# A nanobody interface with a Pseudoalteromonas DUF3297 protein

The target is a DUF3297 domain-containing protein from Pseudoalteromonas. Its binding site combines strand residues with neighboring helical and loop segments. Every structure and every effect on binding described here comes from computation, not experiment.

Target sequence: MTDKTDLPAIPDHLSINPRSKFYNEEILQHDIGVRFKGKERNDVEEYCISEGWIKTAAPKALDRFGQPMLIKSKGEVEVFFR

Starting nanobody: QVQLQESGGGLVQAGGSLRLSCAASGRTFEEYIMGWFRQAPGKEREFVAAVLIGGGKTYYADSVKGRFTISRDNAKNTVFLQMNSLKPEDTAVYYCAGRRGFRFSSSESRVDYWGKGTQVTVSS

Predicted structure:
């Protein structure tokens, strides 16, 4: 059931990384918008509303598994379904 | 890095069908919103279709709705584009596209990874 009238609650913490305990396929199958410091962002890969941060990929930096290293940026986070 | 490789393009008569495939190597599709764009000669590259992480919601350009179907098989790291009722205006190079993040976007500027493209030619 993917009708917008049946949308689940927005989680406080969400990651696109399937190895993260904050990965949530039910939520991720929906179109998720993130606003950071009042501006909508298209590059967010992880967020936490209560702690007030987002993570985005660092340019040109890879971890030991070949994935982009993530940069944490602190600030007000608002998350919504589109 | 992830590398995307399209296949299934070719020459087809108007009204015919083709199925494009896009295989990823290096990383799993599970982290990406996957999609297709196309570029006709002398035109800007345009959005065709997308499917969200986990095979959820799908999006289509108005010009292809009802004729094209996007799907993904995360176990095989493959995304497909079934193209039915093809028209000469569908002639283009078709590019597989992947992006990281939560949000759908039809903008090519938001694509993180591009395939090399596969030619689709629809004759009248």
């Amino acid at each position: 059931m993917t009708d917008k009238t049946d949308l689940p609650a927005i989680p406080d913490h969400l990651s696109i990384n399937p190895r993260s305990k904050f990965y949530n396929e039910e939520i991720l199958q929906h179109d998720i918008g993130v606003r950071f410091k009042g501006k909508e962002r298209n590059d967010v890969e992880e967020y936490c509303i209560s702690e007030g941060w987002i993570k985005t990929a660092a340019p040109k930096a890879l971890d030991r598994f070949g994935q982009p290293m993530l940069i944490k940026s602190k600030g007000e986070v608002e998350v919504f379904f589109r | 890095q992830v590398q995307l490789q399209e296949s299934g393009g070719g020459l087809v008569q108007a009204g015919g069908s083709l199925r494009l495939s896009c295989a990823a190597s290096g990383r799993t599709f599970e982290e990406y919103i996957m999609g297709w764009f196309r570029q006709a000669p002398g035109k800007e590259r345009e959005f065709v279709a997308a499917v969200l992480i986990g095979g959820g919601k799908t999006y289509y350009a108005d010009s292809v709705k009802g004729r094209f179907t996007i799907s993904r098989d995360n176990a095989k790291n493959t995304v497909f584009l079934q193209m039915n009722s093809l028209k000469p205006e569908d002639t283009a190079v078709y590019y597989c596209a992947g992006r990281r993040g939560f949000r759908f976007s039809s903008s090519e500027s938001r694509v993180d990874y591009w395939g090399k493209g596969t030619q689709v030619t629809v004759s009248s």

Numbering runs sequentially along each chain, without an antibody scheme. The nanobody's CDR1 lies near target P18, CDR2 runs along target L28 to D31, and CDR3 reaches the strands. Mutations are always in the binder, and each variant is built on, and compared with, the best design so far, called the incumbent.

## The CDR2 and CDR3 contacts

Predicted binding by the I53R variant far surpasses that of the starting design, making it the incumbent. In CDR2, arginine packs against target I16 and L28, just as isoleucine does. Elsewhere, binder F102 gains a backbone hydrogen bond with target I32, while binder K57 loses one with target Q29. Arginine's long aliphatic stem suits nonpolar neighbors, but the contacts do not explain so large a gain.

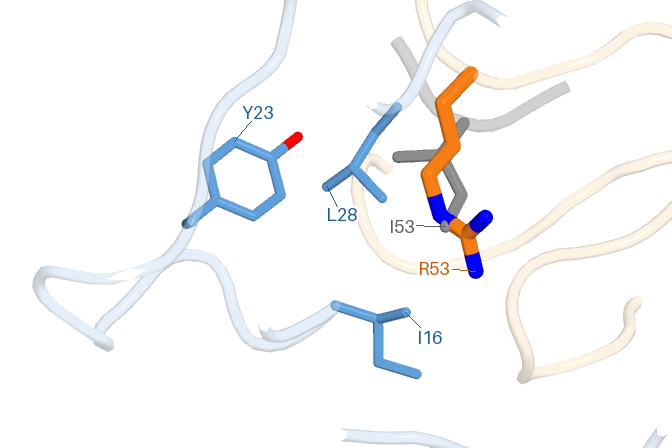
I53R beside target I16, Y23 and L28, with the old side chain gray, the new one orange and target residues blue. The close-ups each come from a single predicted structure, whose polar contacts are dashed; some don't hold up in repeat predictions, and the text doesn't count them.

R103Y, in CDR3, is likely to give a poorer binder than the incumbent. Tyrosine keeps the packing against target N42 and R82 and adds R41, but forfeits the salt bridge to target E40. That charge pair appears to be worth more than relief from the like charge of target R82.

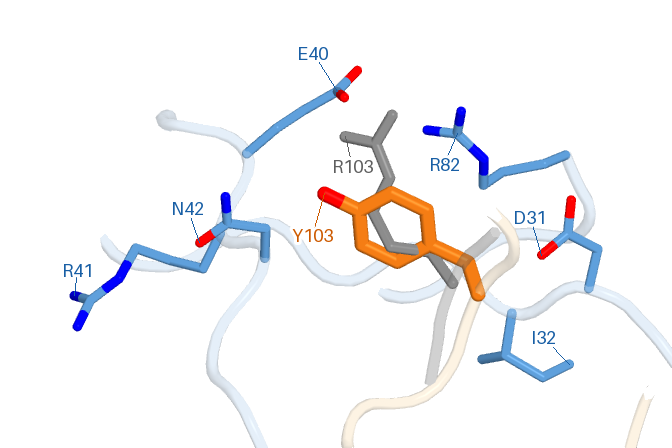
R103Y with target E40, R41, N42 and R82.

The computed outcome of Y59K/F102Y/R103Q is a loss of engagement. K59 gives up the hydrogen bond to target D31, and Q103 the salt bridge to target E40. Y102 hydrogen-bonds to the backbone of target L14 and E45, but a hydroxyl may be costly to bury in this largely hydrophobic pocket. The three effects cannot be separated.

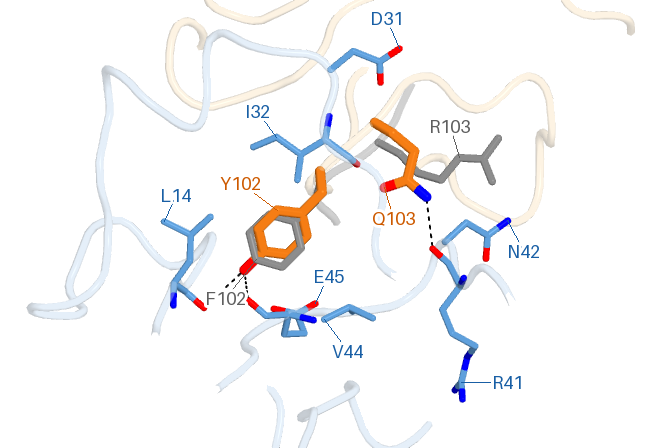
F102Y and R103Q with target L14, I32, R41, N42 and E45.

Modelled binding by the L52Y/K57S/Y59A variant trails far behind that of the incumbent. Y52 hydrogen-bonds to target D31 but leaves H30, S57 bonds to the backbone of target Q29, and A59 loses hold of target D31. Binder F102 also loses its backbone bond with target I32, suggesting that CDR2 changes can unsettle CDR3.

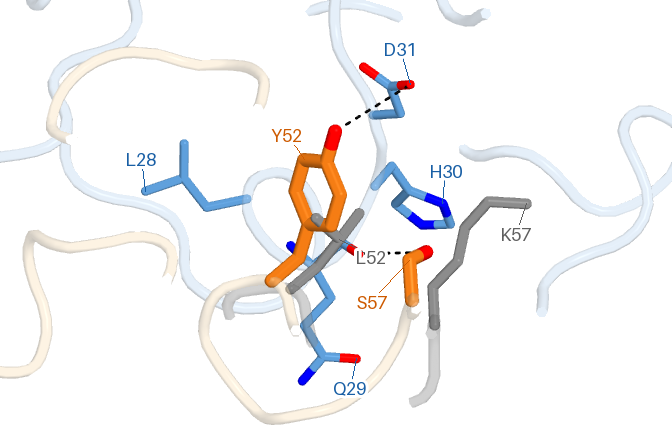
L52Y and K57S with target Q29, H30 and D31.

## The CDR1 and CDR2 flanks

E31F/K57R/E108A likely makes a better binder and becomes the incumbent. In CDR1, F31 extends the packing from target P18 to N17, and a flat ring plausibly suits proline better than a carboxylate does. Where lysine only grazes target Q29, R57 pairs with its backbone and also bonds to the backbone of target R82. Binder E30 gains a backbone hydrogen bond to target Y23. CDR3 position 108 has no stable contact in either form, and no single mutation can be credited.

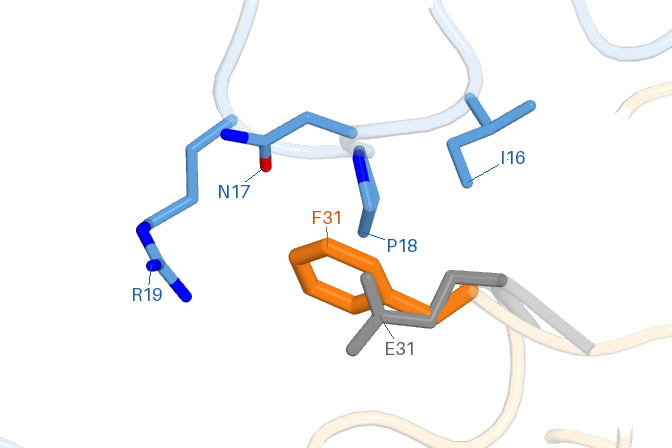
E31F with target I16, N17 and P18.

The predicted effect of L52F/G54R/R57F on engagement is a loss. F52 touches the same target residues as leucine, and R54 adds a salt bridge to target E25. F57 retains the backbone pairing with target Q29 but drops the bond to target R82. A new charge pair evidently does not guarantee a net gain.

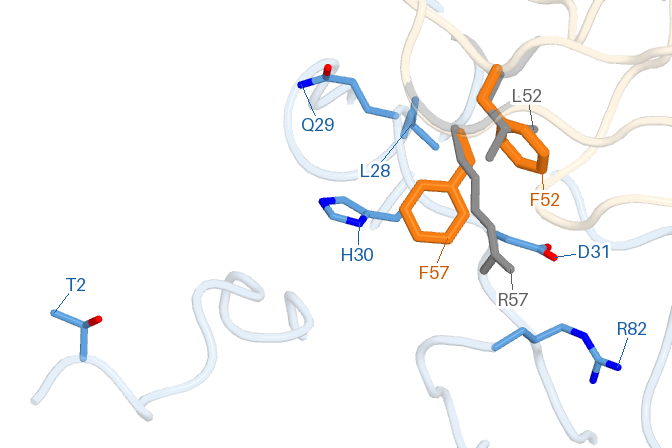
L52F and R57F with target Q29, H30, D31 and R82.

## The hydrophobic pocket and its rim

Computed binding by the Y59M/F102L/Y113G variant exceeds that of the incumbent, which it replaces. L102 fills less of the pocket than phenylalanine, retaining target L14, I16, I32, V44, E45 and Y47, but its backbone now hydrogen-bonds with target I32 and V44. The smaller side chain may let the loop settle closer, though the mutation is not isolated. M59 packs on target D31 without tyrosine's hydrogen bond, and CDR3 position 113 stays clear of the target.

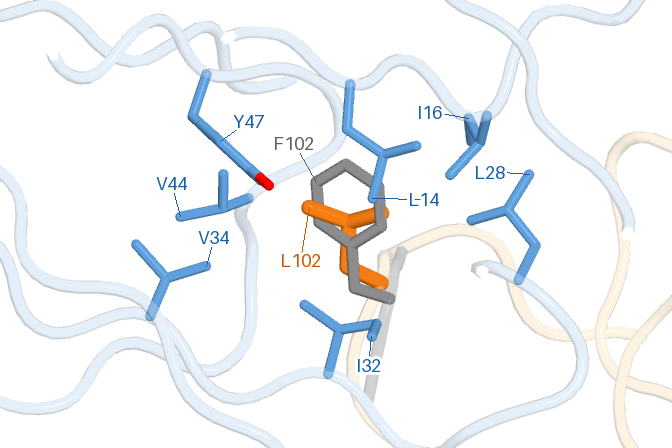
F102L among target L14, I16, I32, V44 and Y47.

F31L/R57Y/R100K likely yields a much poorer binder. L31 loses target P18 and Q67, while Y57 trades its hydrogen bonds for packing on target E25 and Q29. In CDR3, K100 preserves the salt bridge to target E45 but loses I16, Q67 and P68, suggesting that arginine supplies shape and hydrogen bonding as well as charge.

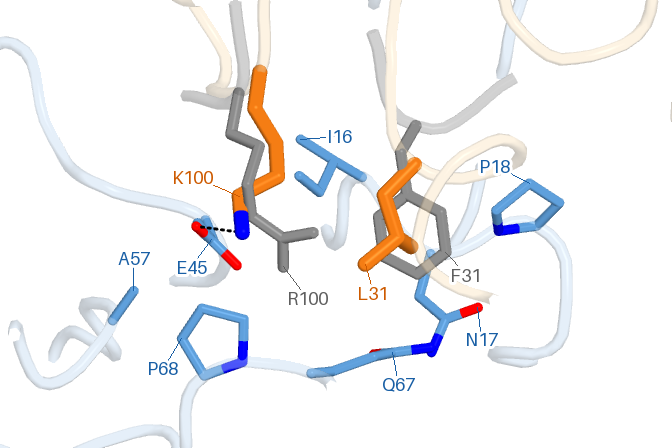
R100K and F31L with target I16, P18, E45, Q67 and P68.

For R27E/G101N/R103P, the modelled outcome is a large loss. E27 in CDR1 packs on target Q67, and N101 on target N42 and D43, where the original residues make only glancing contact. P103 loses the salt bridge to target E40 and the hydrogen bond to N42. Binder L102 also loses its bond with target I32, perhaps because replacing glycine and introducing proline constrain the backbone on either side.

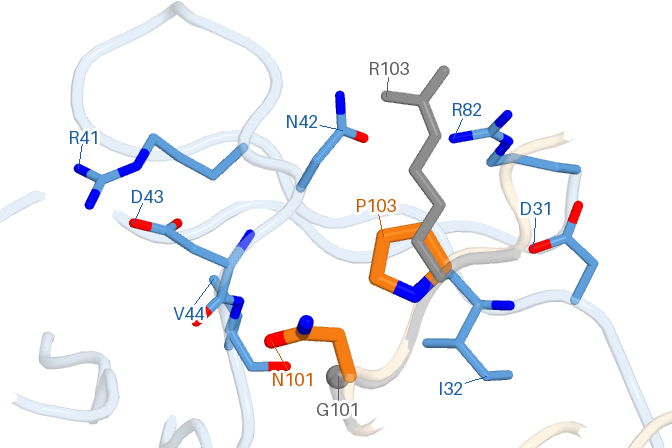
R103P and G101N with target I32, N42, D43 and R82.

Predicted binding by the G54A/R57T/L102F variant falls far short of the incumbent's. A54 and T57 hydrogen-bond to target E25, but position 57 loses its bonds to target Q29 and R82, and binder L52 leaves target H30 and D31. F102 touches more of the pocket yet lacks leucine's backbone bonds to target I32 and V44.

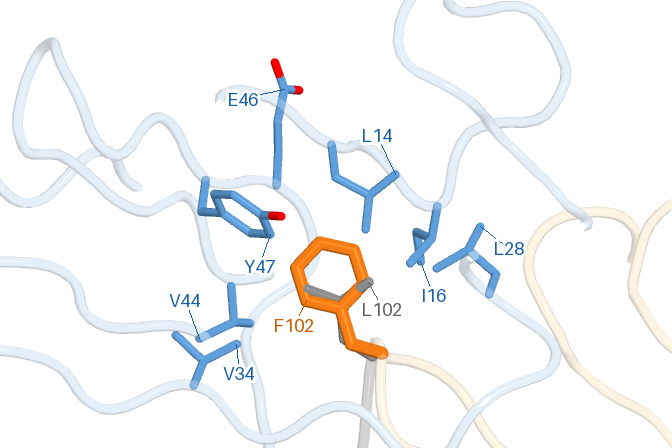
L102F among target L14, I16, L28, V34 and V44.

T28I/L102F/R103Y is likely a far weaker binder than the incumbent. In CDR1, I28 loses threonine's packing on target P18. F102 keeps the backbone bond with target I32 but not V44, and Y103 lacks the salt bridge to target E40. R103Y is already unfavorable alone, so phenylalanine's share is uncertain.

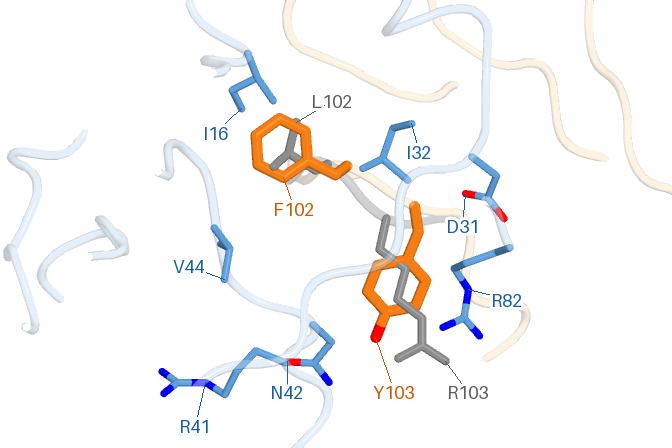
L102F and R103Y with target I32, N42, V44 and R82.

The computed result of G54K/R100Y/R103M is a large drop in engagement. K54 forms a salt bridge with target E25, but Y100 retains only packing on target I16, and M103 rests against target E40 with no charge to offer. Losing the CDR3 salt bridges to target E40 and E45 probably outweighs the new one.

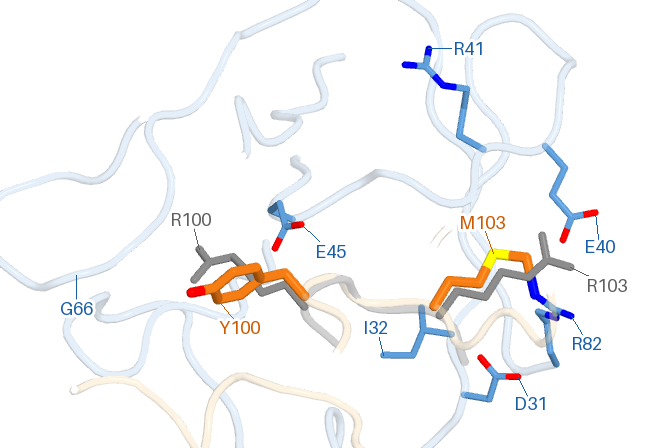
R103M and R100Y with target E40, E45 and R82.

## Around the perimeter of the site

Modelled binding by the R27T/F31M/R53Y variant lags far behind the incumbent's. T27, like arginine, scarcely reaches the target, M31 loses target Q67, and Y53 still packs on target I16 and L28. Binder E30 also releases target P18 and Y23. CDR1 may be less well seated, but the contacts say little about position 53.

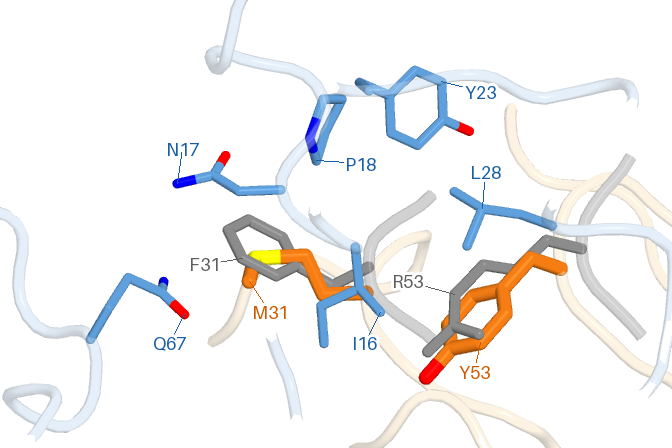
F31M and R53Y with target I16, P18, L28 and Q67.

R27W/L52E/R110G likely produces a much poorer binder. W27 only brushes target Q67, and G110 in CDR3 abandons target N42. E52 loses leucine's packing on target Q29, H30 and D31, plausibly because a carboxylate is unwelcome near the acidic D31.

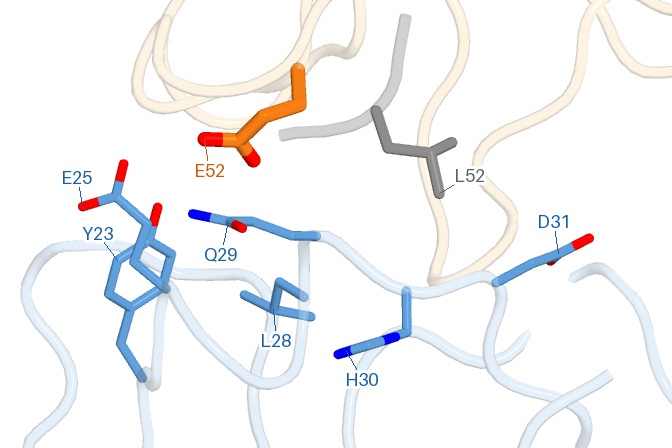
L52E with target Q29, H30 and D31.

The predicted outcome of L52I/R100Y/R103F is a large loss. The complex cannot be modelled with confidence, so no new contacts can be assigned. Aromatic rings cannot reproduce the arginines' salt bridges to target E45 and E40, which may contribute.

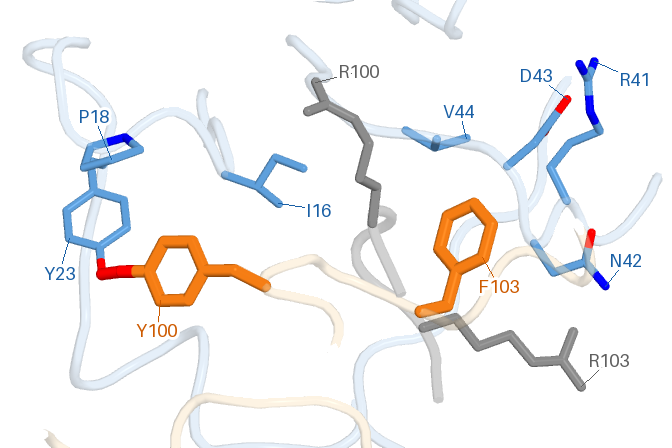
R103F and R100Y with target I16, N42 and V44.

Computed binding by the G54P/G56S/R57P variant is far below the incumbent's. P54 packs on target E25 and Q29, while S56, like glycine, only skims target Q29. P57, which has no backbone NH, loses the hydrogen bonds to target Q29 and R82. The prolines may force CDR2 into a less suitable shape.

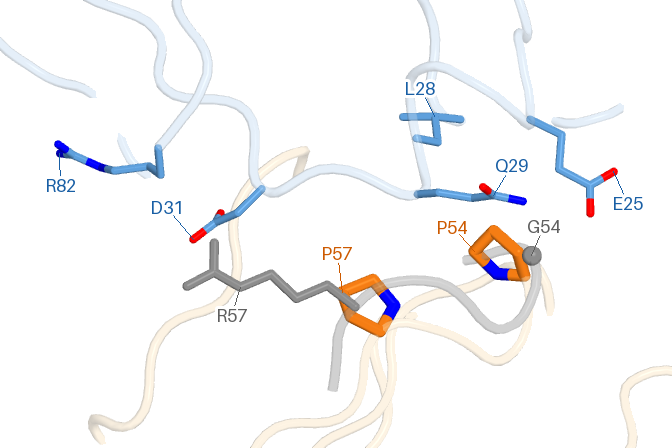
R57P and G54P with target E25, Q29 and R82.

## The assembled interface

The best design carries E31F/I53R/K57R/Y59M/F102L/E108A/Y113G. It is predicted to bind far better than the starting nanobody, with a confidently modelled interface.

Final sequence: QVQLQESGGGLVQAGGSLRLSCAASGRTFEFYIMGWFRQAPGKEREFVAAVLRGGGRTMYADSVKGRFTISRDNAKNTVFLQMNSLKPEDTAVYYCAGRRGLRFSSSASRVDGWGKGTQVTVSS

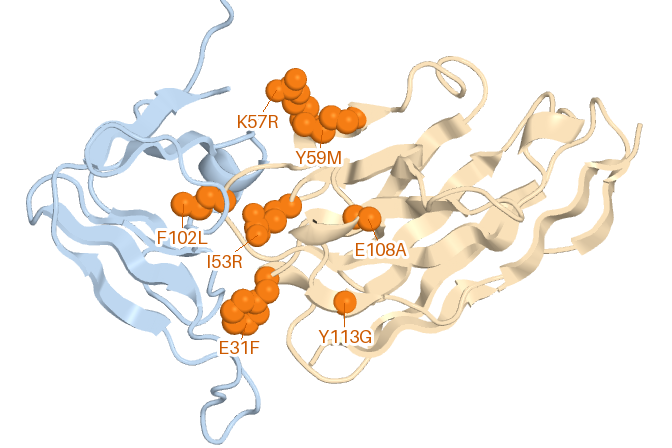
The whole final complex, with the target pale blue, the binder pale orange and side chains that differ from the start as orange spheres.

The predictions favor a CDR3 with a hydrophobic anchor between positive charges. At binder position 102, leucine occupies the pocket while its backbone pairs with target I32 and V44. Binder R100 and R103 meet target E45 and E40, and add packing and hydrogen bonds around the rim.

In CDR2, the predictions favor arginine at 53 over target I16 and L28, the only gain traced to a single mutation. They also favor leucine at 52 along target Q29 to D31, arginine at 57 for bonding to the target backbone, and methionine at 59 against target D31. In CDR1, phenylalanine at 31 covers target P18. These preferences, like that for leucine at 102, rest on combined mutations.

The models argue against removing the charge at binder position 103, replacing arginine at 100 even with lysine, placing an acid at 52, or putting proline into CDR2 or CDR3. Every variant that replaces binder G54 also fares worse, including those that gain a salt bridge to target E25, although other mutations always accompany the change.